Client: The target is ribosomal RNA large subunit methyltransferase H from Mycoplasmopsis agalactiae.

Target sequence: MTKIKIVAVGSLSPKFKSLDEEYAKQVGHFCSLSLSELKEFSEEKNIEVKKEKETKLILDALMPNSKVILLSLKGKQIDSIAFSKLIEMNTNQSFTFIIGGSDGVCEEHFESAQKLSFSQMTFPHQLFRIMLIEQIYRAFMILNNSKYHK

Starting minibinder: GETEAEADRRESAENARYMDWLLRQMEKLLAEGDMSAGEFEAFRARLQRVRNEPDSLERLRQLVPFAMDLVTFMLAAKRRKERERARRGLPPQ

Modelled complex:
Amino acid sequence: MTKIKIVAVGSLSPKFKSLDEEYAKQVGHFCSLSLSELKEFSEEKNIEVKKEKETKLILDALMPNSKVILLSLKGKQIDSIAFSKLIEMNTNQSFTFIIGGSDGVCEEHFESAQKLSFSQMTFPHQLFRIMLIEQIYRAFMILNNSKYHK
Amino acid sequence: GETEAEADRRESAENARYMDWLLRQMEKLLAEGDMSAGEFEAFRARLQRVRNEPDSLERLRQLVPFAMDLVTFMLAAKRRKERERARRGLPPQ
């Protein structure tokens, strides 16, 4: 069974959390899904220090021996079909998906990670959290030949 | 502190502004020839239905797939432009 961990800096308000939990339940039918919601150091005025503190929490939360995927606007743009194939090719592998805080991550610590983007469009942080888990759900629906992705 | 009802209204207003921004991106695609008038009308009508959903959680539930479908459209449009450039012997952008 595929193991997927989402490591996200920042929190969700109740409505977004409710929707996140709905998607998590649906995704849980196809894989072992877990979430680490990490502190965003919004009070830190030095941006590089903020990024370093958040990156340290991310690194400590990575699932061991997992394929690490950093979601970044600078990442390679990928569509839902290609994303589903990425998951299918690695069915015996664990994945850690990373969503950084508002100022990003210290990227030098992720040179070996695969960097992906679903769109050049920017998204509000909470909406992006839901879009990621929806894309994971959509990937499994594509693999199961469902009309959800039409 | 802010009540749940107050937070819901604030977030609903933020999501409404984001839907306005999405419409502006669609208008740009139409103006640039990347989206046909028929395609624009279909997306606009769907976005209007999302906007008109009275329940804020259900509205958000509809907004997420809409945004991702628009993203999918935009990527397909970008790839069509890249294929046309390649047929003309031009480098990728």

Consultant: All structures and binding effects here are computational predictions, not experimental measurements.

Client: The first step pairs binder mutations R61E and M74I. R61 touches target L19 and forms a salt bridge with target E22, while M74 rests against target M121. What happens?

Consultant: The pair ranks worse than the start, which remains the current lead. E61 and I74 keep the nonpolar contacts, but the salt bridge disappears, as does another between binder D69 and target R138. Placing an acid near target E22 probably causes repulsion, though this step cannot separate the two mutations.

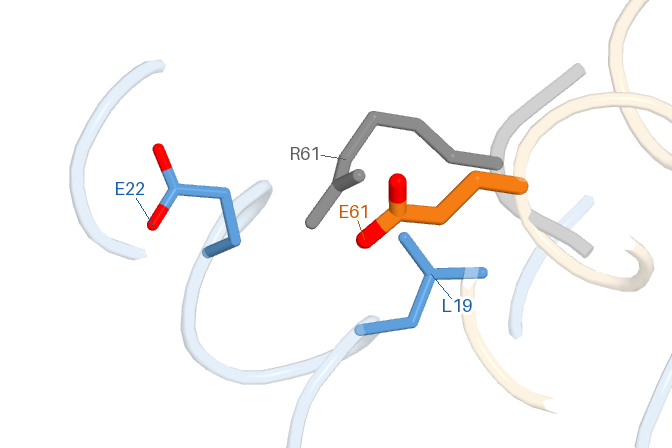
Binder R61E beside target L19 and E22, with the old side chain gray, the new one orange and target residues blue. Dashes in these pictures mark polar contacts in a single prediction; the discussion ignores those that don't recur across predictions.

Client: What about V64F with R79N, both in helix 3? V64 sits against target I130, M131 and E134, and R79 forms a salt bridge with target D79.

Consultant: That scores below the current lead and is dropped. F64 additionally reaches target Y23 and L127, but N79 makes no stable contact, and binder D69 loses its bridge to target R138. The ring may be too bulky, or the lost charge pairs may matter.

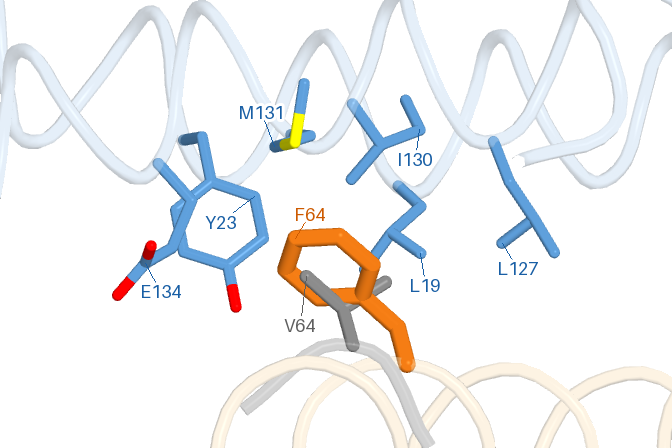
Binder V64F among target L19, Y23, L127, I130, M131 and E134.

Client: In helix 1, D8 forms a salt bridge with target K15. How does D8A fare?

Consultant: It ranks about the same, so D8 stays. Alanine hardly reaches the lysine, which suggests the bridge contributes little, as is common for charge pairs exposed to water.

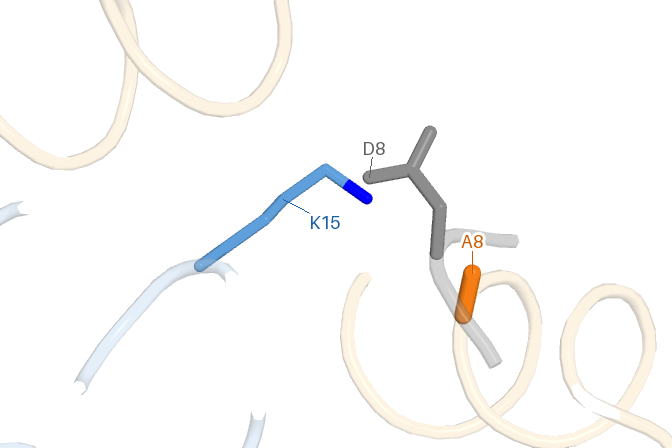
Binder D8A near target K15.

Client: And W21Y? That helix 1 tryptophan leans on target M121.

Consultant: This mutation scores above the start and becomes the current lead. Y21 keeps the M121 contact, touches target T122 and hydrogen bonds to its backbone. Binder Q25 also settles against M121. Tyrosine probably suits this target loop because its ring covers the methionine while its hydroxyl can reach the backbone.

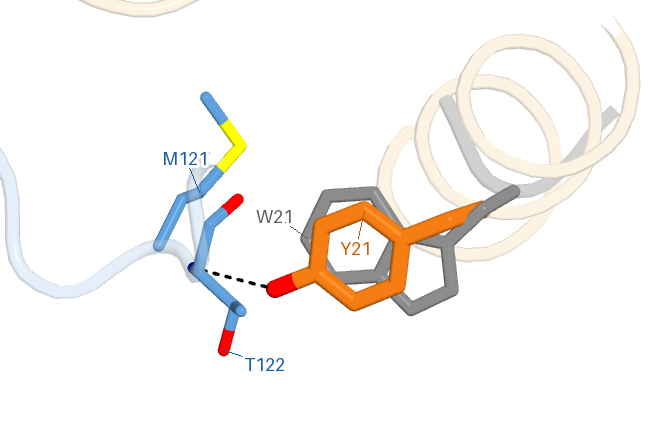
Binder W21Y with target M121 and T122.

Client: What does R79Q do, replacing the arginine paired with target D79?

Consultant: The ranking is essentially unchanged, and the current lead keeps R79. Glutamine only grazes the aspartate, so this bridge looks dispensable. That points toward V64F as the trouble in the earlier pair, although asparagine and glutamine need not behave alike.

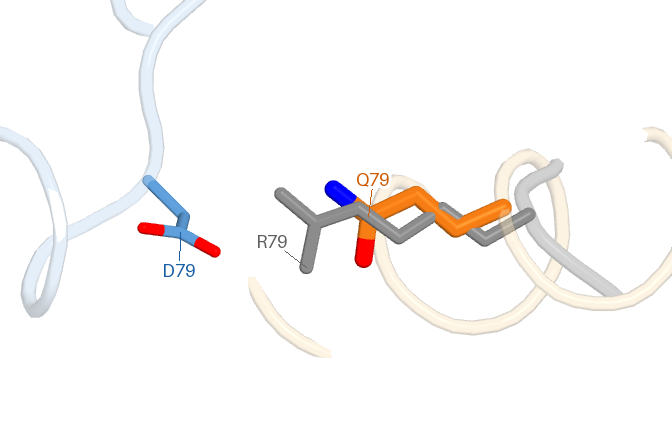
Binder R79Q near target D79.

Client: Next come E11R and M74R. E11, in helix 1, hydrogen bonds to target S13 and Q126 and touches target F16. M74, in helix 3, contacts target M121.

Consultant: Together they rank worse, and neither is kept. R11 still bonds to S13 but loses Q126 and F16. R74 stays against target M121, while binder L22 and Q25 lose touch with it. Arginine might fit poorly at position 11, near target K15, or might disturb the nonpolar cluster around M121. Either could be responsible.

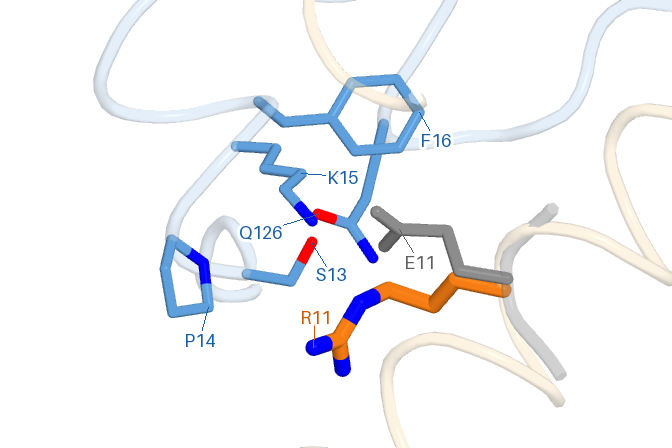
Binder E11R with target S13, P14, K15, F16 and Q126.

Client: Suppose M74A alone shortens that same side chain beside target M121?

Consultant: It scores about level with the current lead, so M74 remains. A74 scarcely reaches M121, and binder Y21 and L22 lose contact with it too. However, binder L70 now meets M121, and Y21 gains a hydrogen bond to target T122. The neighbors seem able to compensate.

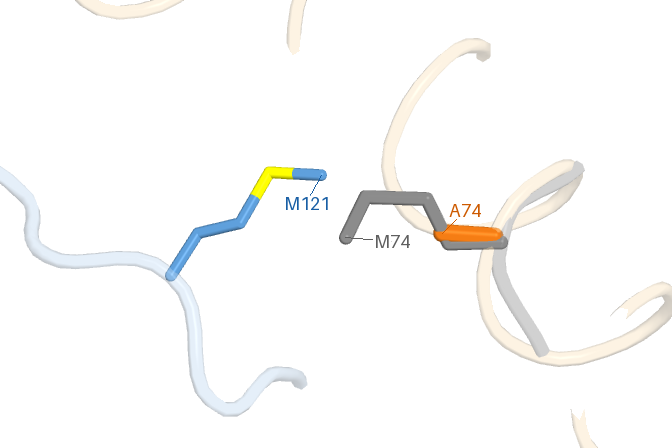
Binder M74A beside target M121.

Client: Q25 in helix 1 also lies against target M121. What comes of Q25I?

Consultant: There is no real change in rank, and Q25 is retained. Isoleucine touches M121, but binder Y21 stops doing so. A more hydrophobic residue here may simply redistribute the packing.

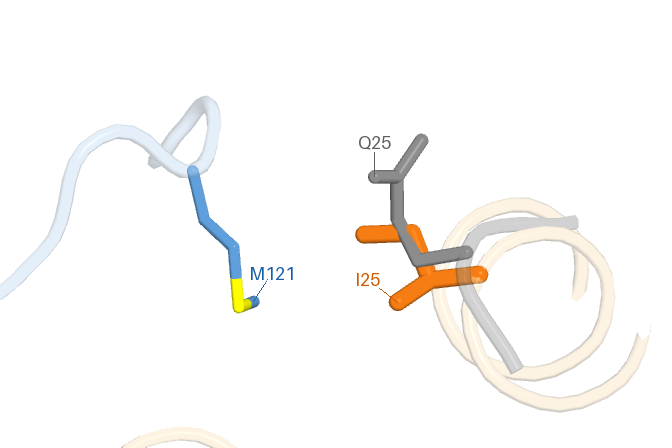
Binder Q25I beside target M121.

Client: How about L57I, where the helix 3 leucine contacts target K15?

Consultant: The two designs rank alike, so L57 stays. Isoleucine meets the same lysine, suggesting that this contact is insensitive to where the side chain branches.

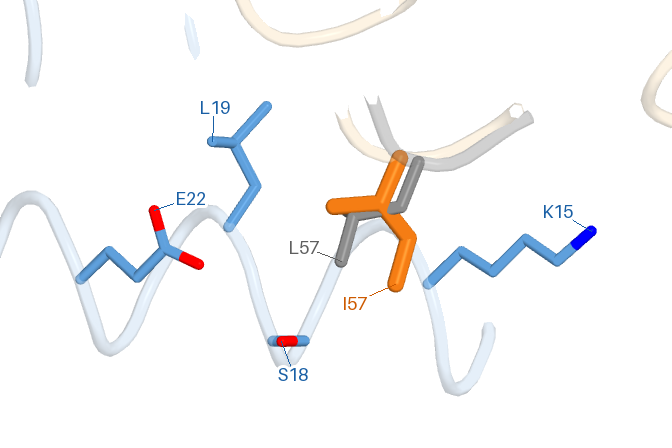
Binder L57I with target K15, S18, L19 and E22.

Client: Back at the aspartate paired with target K15, what does D8Q do?

Consultant: It scores about the same and is not carried forward. Glutamine only brushes K15. As with alanine, removing the charge appears to cost little predicted binding.

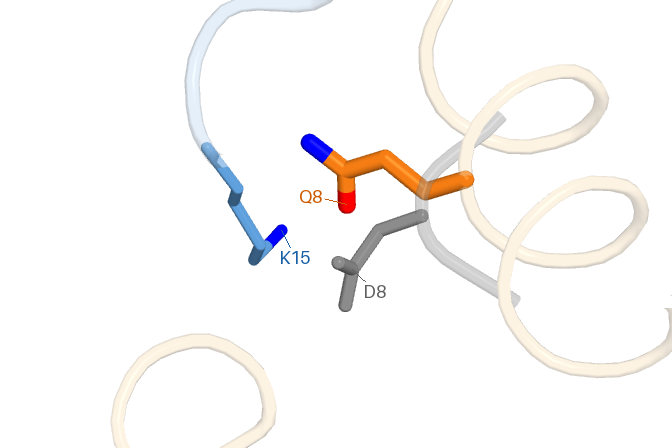
Binder D8Q near target K15.

Client: V71 in helix 3 touches target S119. What follows from V71W?

Consultant: Roughly a tie, which leaves V71 in place. Tryptophan still contacts S119. Elsewhere, binder Y18, L63 and L75 gain contacts with target M131, L127 and I78, respectively, while binder Y18 and Y21 lose their hydrogen bonds to the target T122 backbone. The gains and losses plausibly cancel.

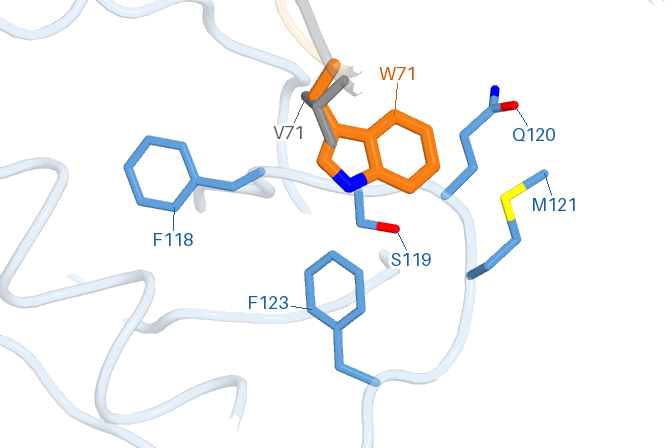
Binder V71W among target F118, S119, Q120, M121 and F123.

Client: And Q25R, at the glutamine resting on target M121?

Consultant: It ranks neither clearly better nor worse, so the current lead stands. Arginine maintains the M121 contact, while binder Y21 loses its packing against target T122. Since glutamine, isoleucine and arginine perform similarly, position 25 probably has little chemical preference.

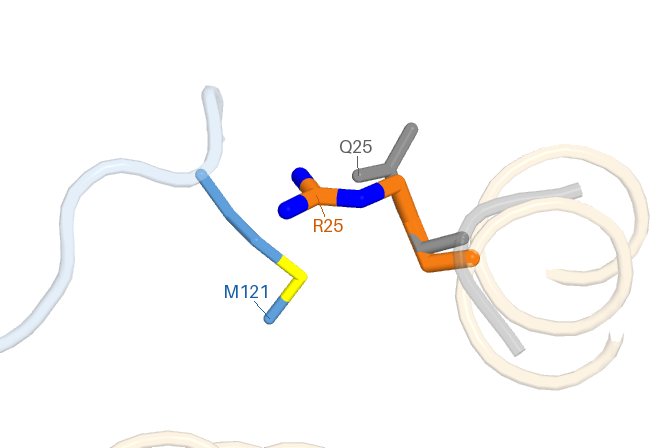
Binder Q25R beside target M121.

Client: E11D shortens the acid that hydrogen bonds to target S13 and Q126 and lies against target F16. How does it compare?

Consultant: It ranks better, and D11 joins Y21 in the current lead. Aspartate keeps the same partners. Binder E4 now touches target P14 and binder E14 touches target P124, although packing is lost between binder Y21 and target T122, and between binder S56 and target K15. The shorter acid may hold its hydrogen bonds with less flexibility to give up, but the contacts alone do not explain the gain.

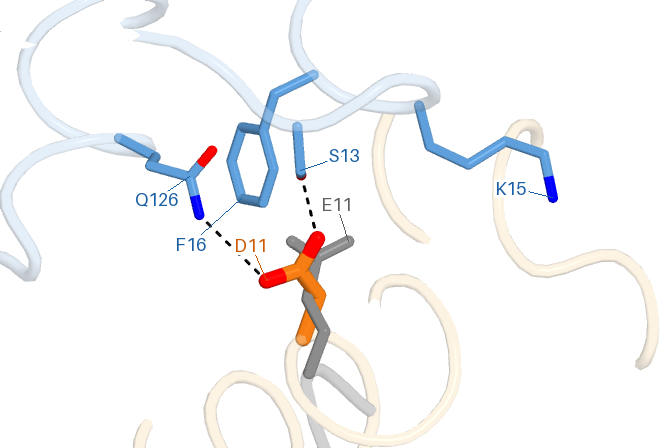
Binder E11D with target S13, K15, F16 and Q126.

Client: This step combines P65L and A67I in helix 3. P65 only skims target Y23, and A67 has no lasting contact with the target.

Consultant: The combination scores above the current lead, and both mutations are carried forward. L65 rests against target E134, and I67 nestles among target F123, L127 and M131. Binder L57 also gains target L19, while binder D8 loses its bridge to target K15. Isoleucine likely fills hydrophobic space that alanine leaves empty, and replacing proline may steady the helix. Neither mutation appears alone, so the credit cannot be divided.

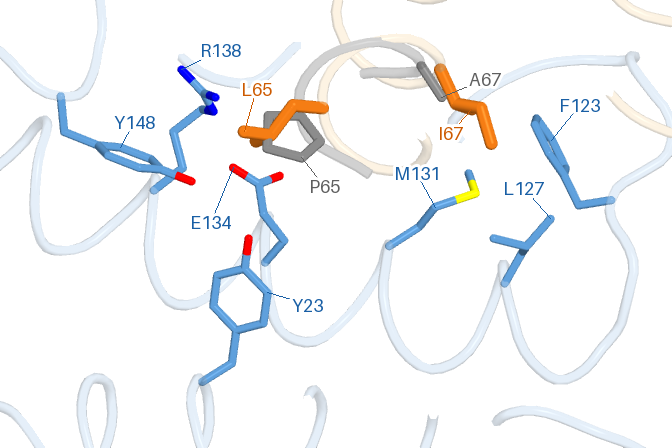
Binder A67I and P65L with target Y23, F123, L127, M131, E134, R138 and Y148.

Client: With L57 now against target K15 and L19, what does L57A do?

Consultant: Its rank is much the same, so leucine stays. A57 keeps K15 but loses L19, and the bridge from binder D8 to K15 returns. Taken with L57I, this suggests that position 57 needs no particular bulk.

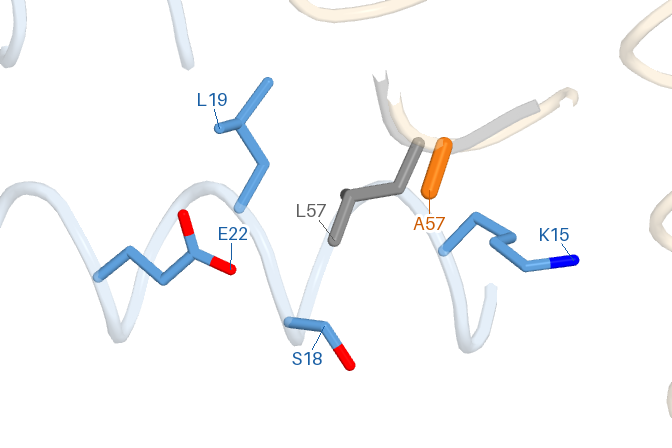
Binder L57A with target K15, S18, L19 and E22.

Client: Which design ranks best overall?

Consultant: The one carrying E11D, W21Y, P65L and A67I. It ranks far better than the start, and its interface is predicted with confidence.

Its sequence: GETEAEADRRDSAENARYMDYLLRQMEKLLAEGDMSAGEFEAFRARLQRVRNEPDSLERLRQLVLFIMDLVTFMLAAKRRKERERARRGLPPQ

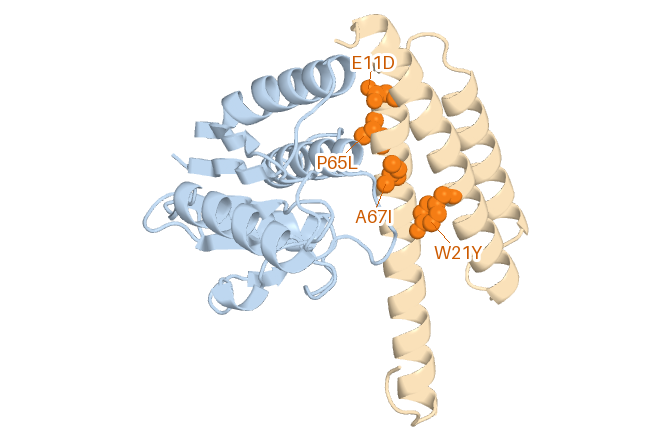
The whole final complex, with the target pale blue, the binder pale orange and side chains that differ from the start as orange spheres.

Client: So what does this target want from a binder?

Consultant: The predictions favor a hydrophobic face on helix 3. Binder V64, I67, M68 and V71 cover the target patch around F118, F123, L127, I130 and M131, while binder L60 meets target F16 and L19. Leucine at 65 and isoleucine at 67 are favored as a pair over proline and alanine.

On helix 1, they favor well-placed hydrogen bonds: a short acid at 11 for target S13 and Q126, and tyrosine at 21 for target M121 and the T122 backbone. Binder Y18 bonds to that backbone too, though its importance, like that of L60 and M68, is inferred from contacts alone.

Binder positions 8, 25, 57, 71, 74 and 79 tolerate the single mutations tried without benefiting, so a salt bridge or a larger side chain is not automatically valuable. The combinations to avoid are R61E with M74I, V64F with R79N, and E11R with M74R. Given the tolerance at 74 and 79, the predictions tentatively favor keeping a positive charge at 61 opposite target E22, a compact nonpolar side chain at 64, and an acid rather than arginine at 11.